A lysine on a strand of the target, a bacterial CENP-V/GFA domain-containing protein, stands out at this site: the starting nanobody meets it with an aspartate, an isoleucine and a phenylalanine.

Target: MTKKTYHGSCHCGAVAFEARIDFDKGTTRCNCSICTKSRFWFAIVPPEDFKVEKGEDQLSDYSWIPPRKSESHLRYRFCKTCGVRTFAEGNGAKFYAVSIAALDGIEQDADQLAKSLKFNDGRHDDLKHAPADTRLL

Starting nanobody: EVKLVESGGGLVQPGGSLRLSCAASGFTVSDQSIGWYRQTPGKQRDLVADIDPGGKKIYGDSVKGRFTISRDNTKNTVYLQMNSLKPEDTAVYYCARFEIEGGQPELYWGQGTQVTVSS

Structure prediction before any mutation:
Amino acid sequence: MTKKTYHGSCHCGAVAFEARIDFDKGTTRCNCSICTKSRFWFAIVPPEDFKVEKGEDQLSDYSWIPPRKSESHLRYRFCKTCGVRTFAEGNGAKFYAVSIAALDGIEQDADQLAKSLKFNDGRHDDLKHAPADTRLL
Amino acid sequence: EVKLVESGGGLVQPGGSLRLSCAASGFTVSDQSIGWYRQTPGKQRDLVADIDPGGKKIYGDSVKGRFTISRDNTKNTVYLQMNSLKPEDTAVYYCARFEIEGGQPELYWGQGTQVTVSS
């Protein structure tokens, strides 16, 4: 499948966005602490394939400095009203991690989505290999 | 064949200036995001500055207002001008090109150049 345009939103409708995604490139779940606590399932897209359509001023963000870094490199964006995480910005918006759960109309692509899933061992900073245990991801 | 070569590192006093160069071969610097990262012992590499194909510039919070990234397409080279240097800027500085490959953010590094800021 080639890139397809998806629209996504938070639960209350205050935030909406558009992303162009090719699920053959893969989607990710990760065992790092933020992804575990948020159940974040995402696809990575470049900035030219992403835009906020509505409610940029309705987004709050969370960022932090990991122990092994000196500056924040991720900015997790969520609706300030309903709390739904919609996407994350990486390295000053060099890429976006788009929440699959926030996308509309993905049921028609469910088989491709099931095959797209990759697991990252973010606890050990290993974005190329799955962790030994994925049962809770 | 694809190569990034950093130069211009060295020893400098606090408050001083230094310009790093990242010469690219095997690709055109204006076709990709190219950036500077720095690493201190025991840490991962942190973004210092990046310039994308459209000329958009990104800086780490600790260097905003002091460092400037630029690109010279005729020399296929990216520069980092570092002014008002502080001891905490001491690090190995790496040039890297950035791509999204196989659904993942990927960085391809040069060999690094040492910058030491000491009184």

That lysine is Lys94, numbering sequentially along each chain rather than by an antibody scheme. Elsewhere, the binder's CDR3 lies over target Ile44, Val45, Pro46 and Phe95, and its framework follows the target loop from Pro67 to Glu71. All structures and binding effects here are computed, not measured. Each mutant carries edits to the parent, the best binder so far.

## Mutant 1

K56R replaces a lysine grazing target Ala93, and G102D a glycine whose backbone hydrogen-bonds to target Lys118. Prediction places the pair above the parent, and both are kept. Arg56 hydrogen-bonds to the Ala93 backbone, Asp102 retains glycine's bond, and binder Glu106 gains a salt bridge to target Lys128. Either new contact could contribute.

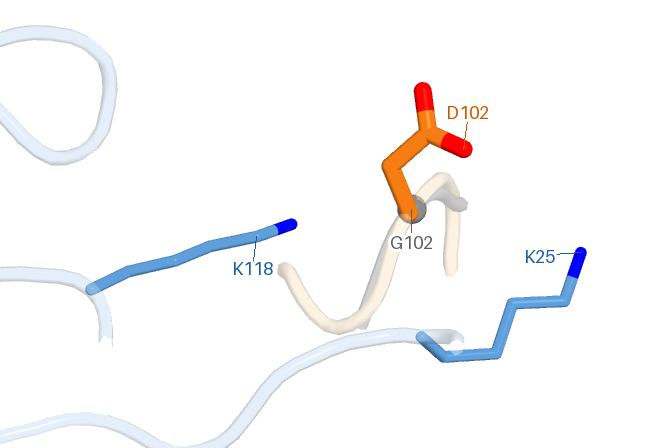
G102D beside target Lys25 and Lys118, with the old residue gray, the new orange and the target's residues blue. Throughout, dashed lines are the polar contacts of just the one model drawn; the description keeps to bonds found in a majority of the models.

## Mutant 2

R56V removes that bond to target Ala93, while F98Q replaces a ring resting against target Lys94 and Phe95. The modelled complex is far weaker, and the parent stays. The mutant cannot be reliably placed, perhaps for want of the ring, the arginine or both.

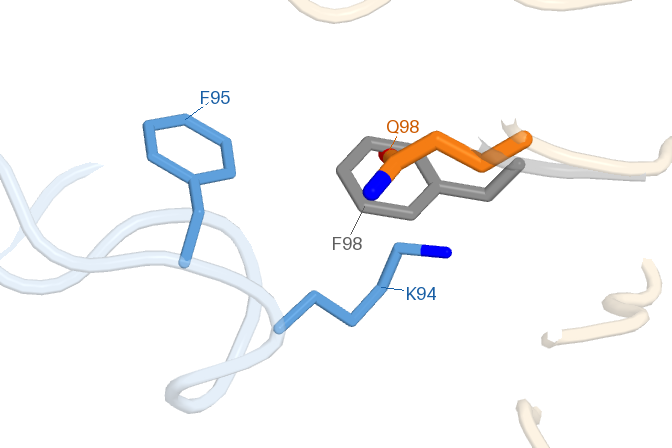
F98Q laid onto the parent's pose, with target Lys94 and Phe95.

## Mutant 3

I58Y changes a contact with target Gly92 and Lys94, and G103N a glycine skimming target Lys25 and Ile44. The expectation is that they weaken binding, so the parent stands. Asn103 hydrogen-bonds to target Thr28 and the backbones of Lys25, Phe42 and Ile44. However, Tyr58 leaves Lys94, and binder Lys43, Asp46 and Gln104 lose hydrogen bonds, which may outweigh the gain.

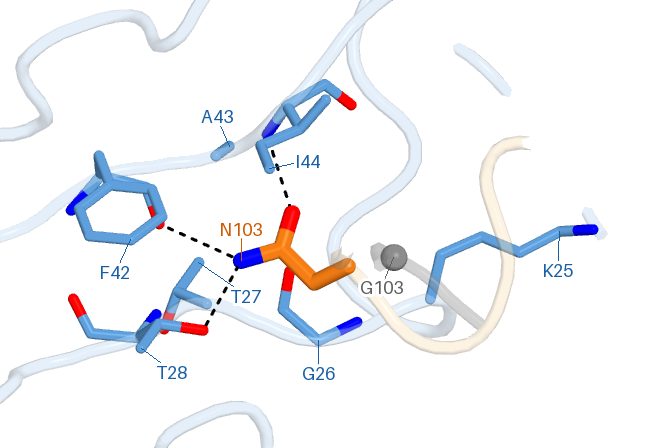
G103N among target Lys25, Thr28, Phe42 and Ile44.

## Mutant 4

I58E, I100W and P105L alter residues touching, respectively, target Gly92 and Lys94, Ile44 through Pro46, and Phe95 and Leu127. Following these edits, predicted binding is severely impaired, and they are dropped. No dependable pose emerges; charge at 58 or bulk at 100 may be responsible.

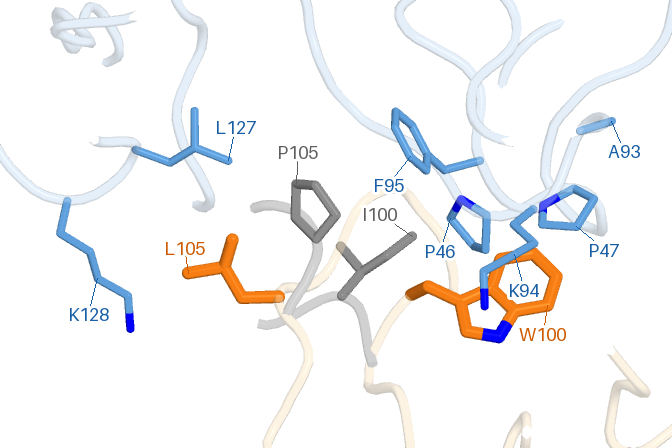
I100W and P105L laid onto the parent's pose, near target Pro46, Phe95 and Leu127.

## Mutant 5

D50Q and E106Y replace the acids paired with target Lys94 and Lys128, and P105V changes the proline against target Phe95 and Leu127. This binder is predicted to rank far below the parent, which stays. Its placement is uncertain, but losing the salt bridges is a plausible cause.

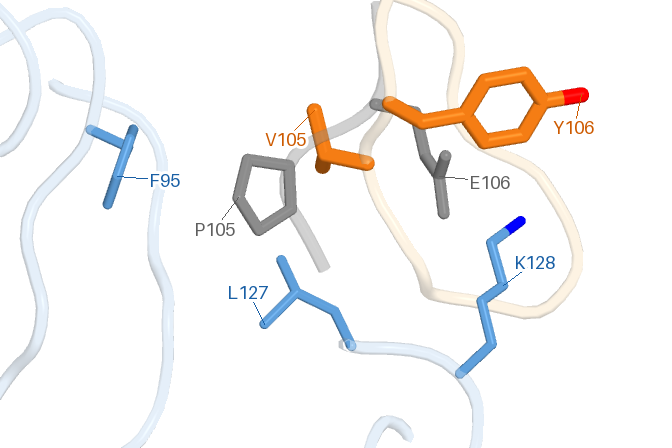
P105V and E106Y laid onto the parent's pose, with target Phe95, Leu127 and Lys128.

## Mutant 6

D50G and I58T change partners of target Lys94, I100V shortens the contact with target Ile44 through Pro46, and D102N alters the residue backbone-bonded to target Lys118. The computed change in binding is a large decrease, and nothing is kept. There is no trustworthy pose, though I suspect the loss of charge and nonpolar surface around Lys94.

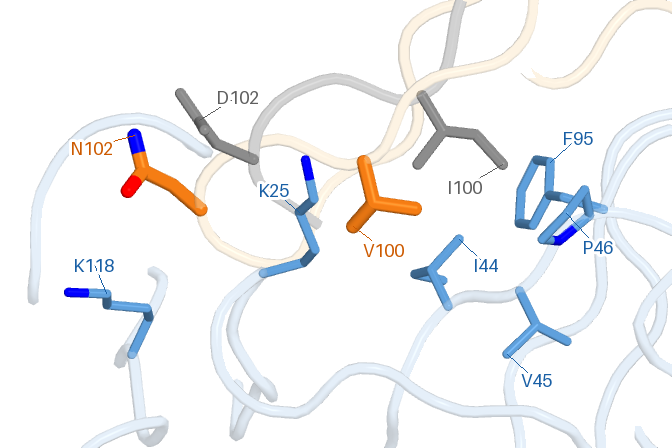
I100V and D102N near target Ile44, Val45, Pro46 and Lys118.

## Mutant 7

D52F replaces an aspartate with no lasting contact, alongside I58Y (by target Gly92 and Lys94) and G103N (near target Lys25 and Ile44). Prediction puts this mutant above the parent, and it takes over. Phe52 lies against Lys94, Tyr58 meets target Asn91 and Gly92, and Asn103 repeats its hydrogen-bond network.

Only D52F separates this from mutant 3, so it earns the credit in this background. Its ring probably covers the lysine's aliphatic stem, replacing the contact Ile58 supplied.

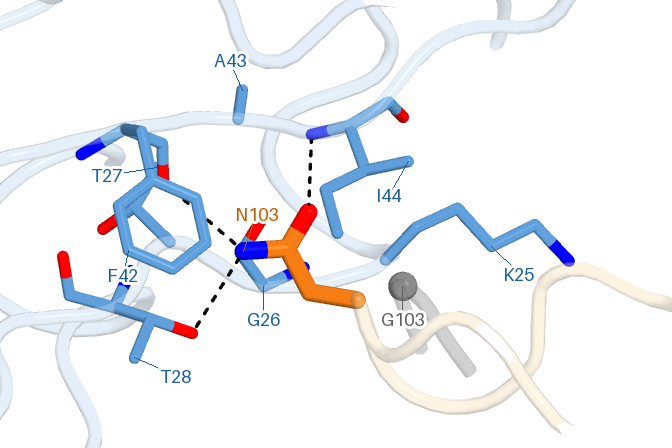
G103N with target Lys25 through Thr28 and Phe42 through Ile44.

## Mutant 8

F98D, D102E, N103S and Q104I rework CDR3. On the target, Phe98 touches Lys94 and Phe95, Asp102 brushes Lys25 and Lys118, Asn103 holds its network, and Gln104 hydrogen-bonds to Thr28 and Asn120. The modelled complex is much weaker, so the parent remains. Without a reliable pose, I can only suspect the acid replacing a ring, or serine's shorter reach.

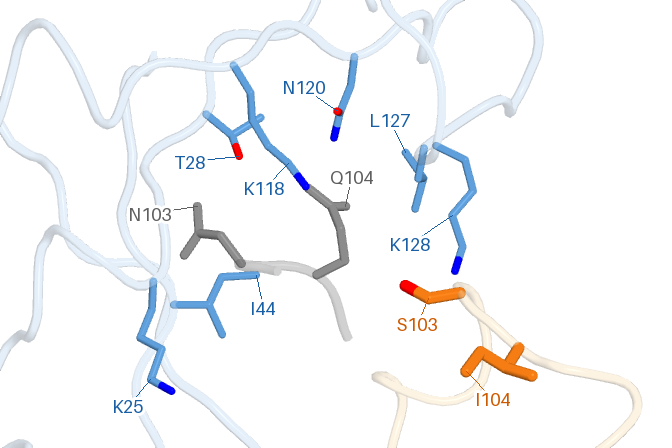
N103S and Q104I laid onto the parent's pose, near target Thr28, Ile44 and Asn120.

## Mutant 9

F98L, N103H and Q104N revisit those contacts, while P105V changes the proline now against target Ile44 and Phe95. These edits are expected to weaken binding greatly and are discarded. The model settles on no convincing arrangement, suggesting that CDR3 needs particular shapes as well as suitable polarity.

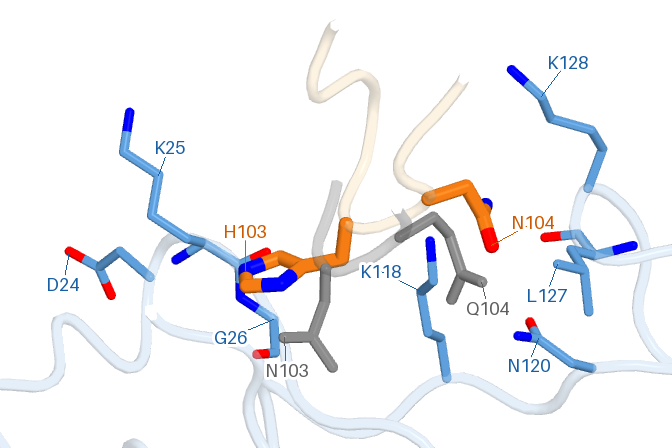
N103H and Q104N laid onto the parent's pose, near target Lys25, Asn120 and Leu127.

## Mutant 10

Y58K replaces the ring on target Asn91 and Gly92; N103H and Q104M replace the amides bonded to target Thr28. Following the edits, computed binding is badly impaired, and the parent holds. Lys58 hydrogen-bonds to the Gly92 backbone and Met104 lies against Thr28, but His103 lacks the bonds to target Phe42 and Ile44. The binder shifts, releasing target Arg68, possibly because histidine cannot fit where asparagine does.

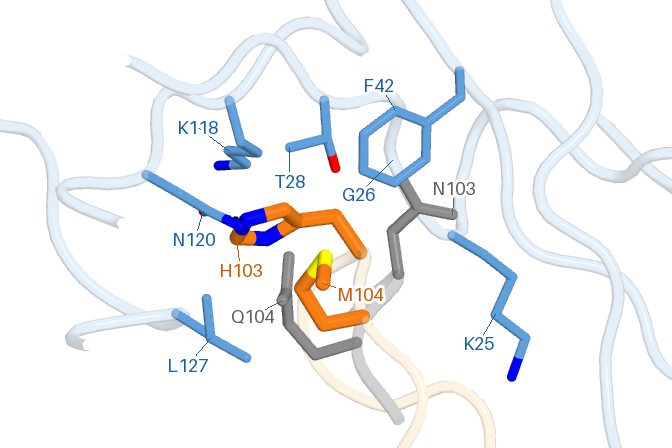
N103H and Q104M with target Lys25, Thr28, Phe42 and Asn120.

## Mutant 11

S33T, I34M and L107Y change residues without steady contacts, and P105L replaces the proline on target Ile44 and Phe95. The binder is predicted to outrank the parent, and all four are carried forward. Leu105 keeps proline's partners, Thr33 and Tyr107 graze target Lys94, and Met34 makes no steady contact. Binder Gln104 trades target Thr28 for the Leu127 backbone. Leucine may fill the nonpolar patch better, but no edit is isolated.

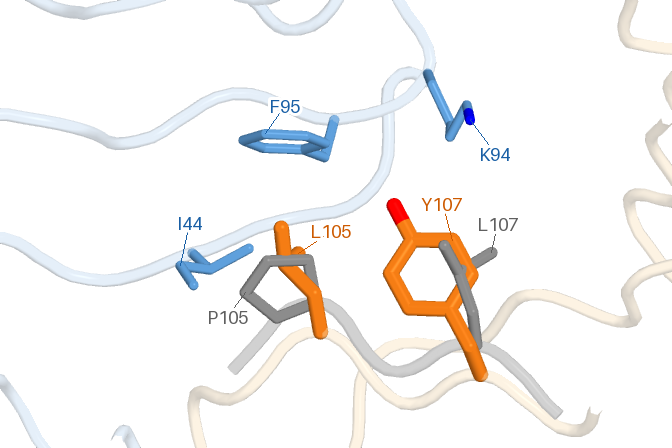
P105L and L107Y with target Ile44, Lys94 and Phe95.

## Mutant 12

K57T changes a residue with no regular partner, and Q104L removes the hydrogen bond to target Leu127. Computed binding is about unchanged, so the parent stays. Leu104 rests against target Leu127 and Lys128, and that packing may offset the lost bond.

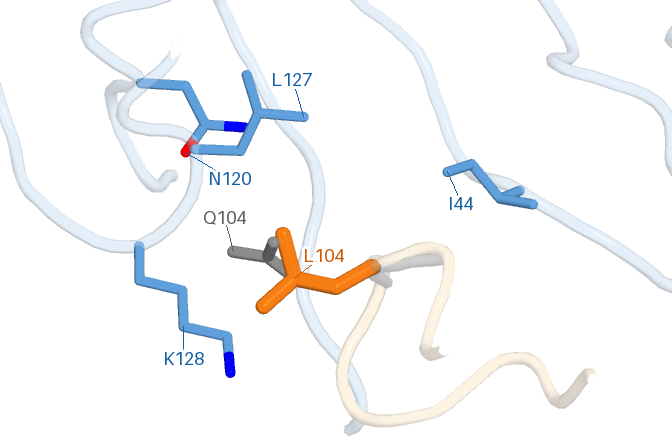
Q104L near target Asn120, Leu127 and Lys128.

## Mutant 13

V29F alters a noncontacting residue, Q104I removes the same bond to target Leu127, and L105P restores proline against target Ile44 and Phe95. Prediction places the mutant below the parent, and it is set aside. Ile104 has the partners Leu104 had, Pro105 keeps those of Leu105, and Phe29 finds none, so the contacts do not explain the loss.

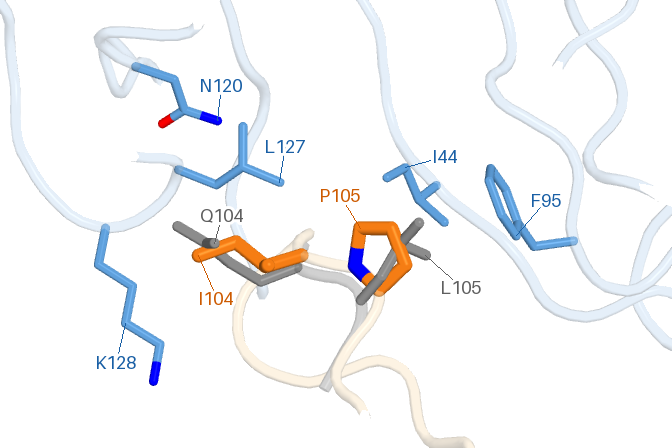
Q104I and L105P with target Ile44, Phe95, Leu127 and Lys128.

## Mutant 14

G54R enlarges a noncontacting glycine, Y58G removes the ring on target Asn91 and Gly92, and Y107E replaces a tyrosine brushing target Lys94. The modelled complex is far weaker, and the parent stands. Glu107 forms a salt bridge with Lys94, and Arg54 reaches target Glu48 but nears the like-charged Arg20. Gly58 loses contact and the binder shifts off target Arg68. Repulsion and lost packing may both contribute.

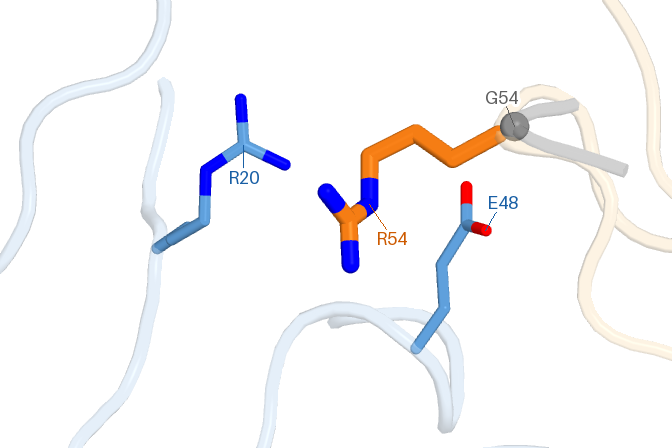
G54R with target Arg20 and Glu48, the parent laid onto the new pose.

## Mutant 15

V29F and G54R change noncontacting positions, T33S a light contact with target Lys94, and Q104L the bond to target Leu127. The expectation is much weaker binding, so none is kept. Arg54 forms salt bridges with target Glu48 and Asp49, still close to Arg20, and the framework again leaves target Arg68. Since this recurs with Tyr58 intact, Arg54 is the likeliest cause.

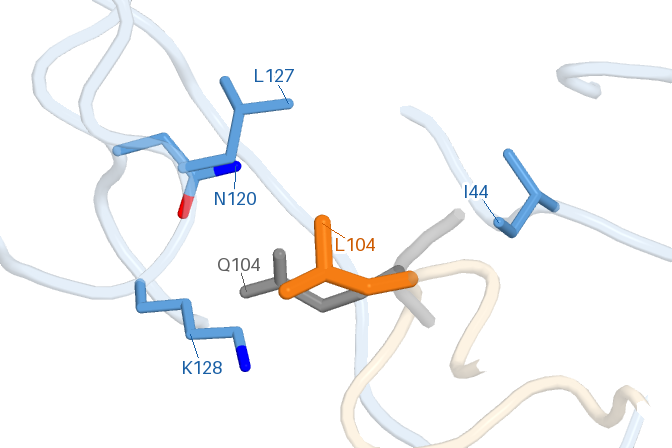
Q104L beside target Asn120, Leu127 and Lys128.

## Mutant 16

F52Q replaces the ring on target Lys94, and N103Q lengthens the amide bonded to target Thr28, Phe42 and Ile44. Following the pair, predicted binding falls sharply, and the parent remains. Gln52 still touches Lys94, but Gln103 switches to the backbones of target Asp22 and Gly26, and binder Phe98 loses target Lys94 and Phe95. The extra methylene probably puts the amide out of register, though F52Q may share the blame.

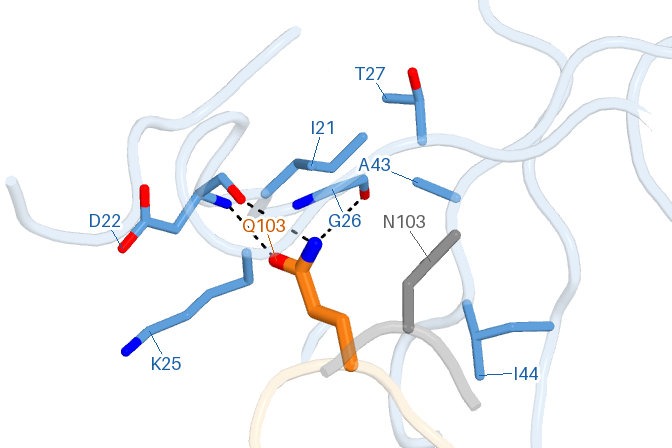
N103Q among target Asp22, Lys25, Gly26 and Ile44.

## Mutant 17

D50T and F52Y change partners of target Lys94, Y58F the ring on target Asn91 and Gly92, and N103P the amide bonded to target Thr28, Phe42 and Ile44. The binder is predicted to rank far below the parent and is dropped. It has no credible placement; losing Asp50's charge and Asn103's hydrogen bonds seems more serious than the aromatic swaps.

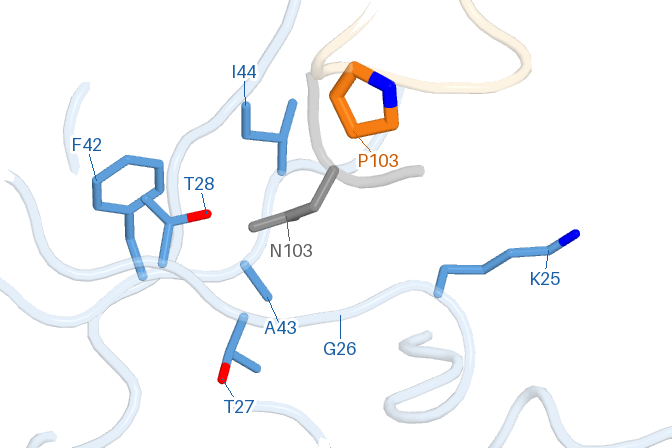
N103P laid onto the parent's pose, near target Thr28, Phe42 and Ile44.

## Mutant 18

Y58K replaces the ring on target Asn91 and Gly92, and I100L rebranches the side chain on target Ile44 through Pro46. Computed binding shows a large decrease, and the parent stays. Leu100 keeps its partners and adds target Phe95, but Lys58 only skims target Glu89 and Gly92, and the binder shifts off target Arg68. The missing ring is my main suspect.

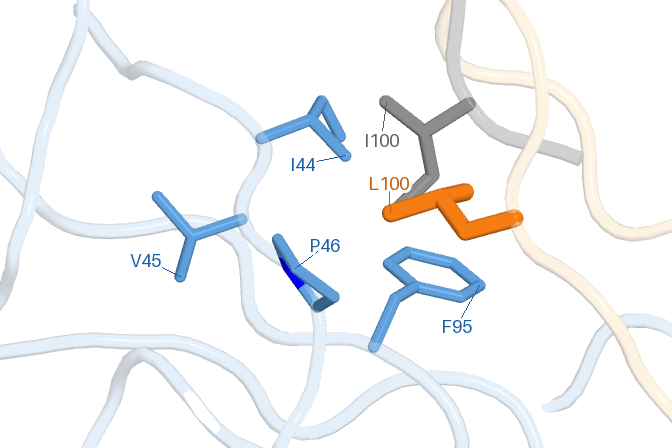
I100L with target Ile44, Val45, Pro46 and Phe95.

## What the predictions favor

The best design is mutant 11, predicted to bind far better than the start, with a confidently modelled interface. It carries S33T, I34M, D52F, K56R, I58Y, G102D, G103N, P105L and L107Y.

Final nanobody: EVKLVESGGGLVQPGGSLRLSCAASGFTVSDQTMGWYRQTPGKQRDLVADIFPGGRKYYGDSVKGRFTISRDNTKNTVYLQMNSLKPEDTAVYYCARFEIEDNQLEYYWGQGTQVTVSS

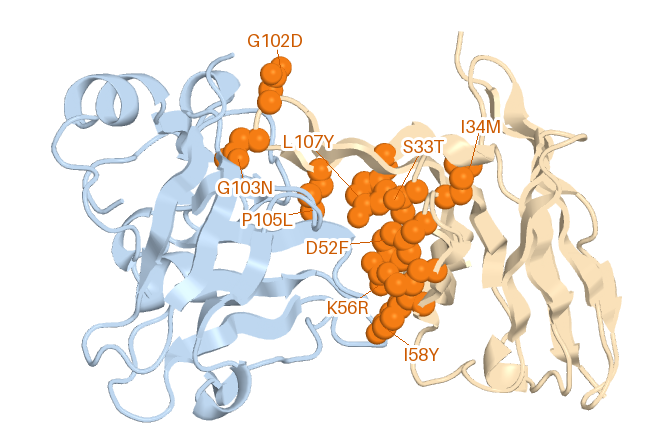
The final complex, target pale blue and binder pale orange, with side chains that differ from the start as orange spheres.

The predictions favor surrounding target Lys94 with an acid at binder position 50, rings at 52 and 98, and a hydrogen bond from Tyr37. Binder Tyr58 suits target Asn91 and Gly92 when Phe52 accompanies it. The target's nonpolar patch of Ile44, Val45, Pro46 and Phe95 takes binder Ile100 and Leu105, while Asn103 appears the best length for bonding to the target backbone at Phe42 and Ile44. Binder Glu106 pairs with target Lys128, and position 104 tolerates glutamine or leucine.

Because edits come in groups, the warnings are inferences. The predictions disfavor removing binder Asp50 or Phe98, replacing Asn103, putting small or charged residues at 58, or placing arginine at 54. They also favor keeping binder residues 43 to 46 on the target loop around Arg68: every mutant that shifts off that arginine fares far worse, even with new salt bridges elsewhere.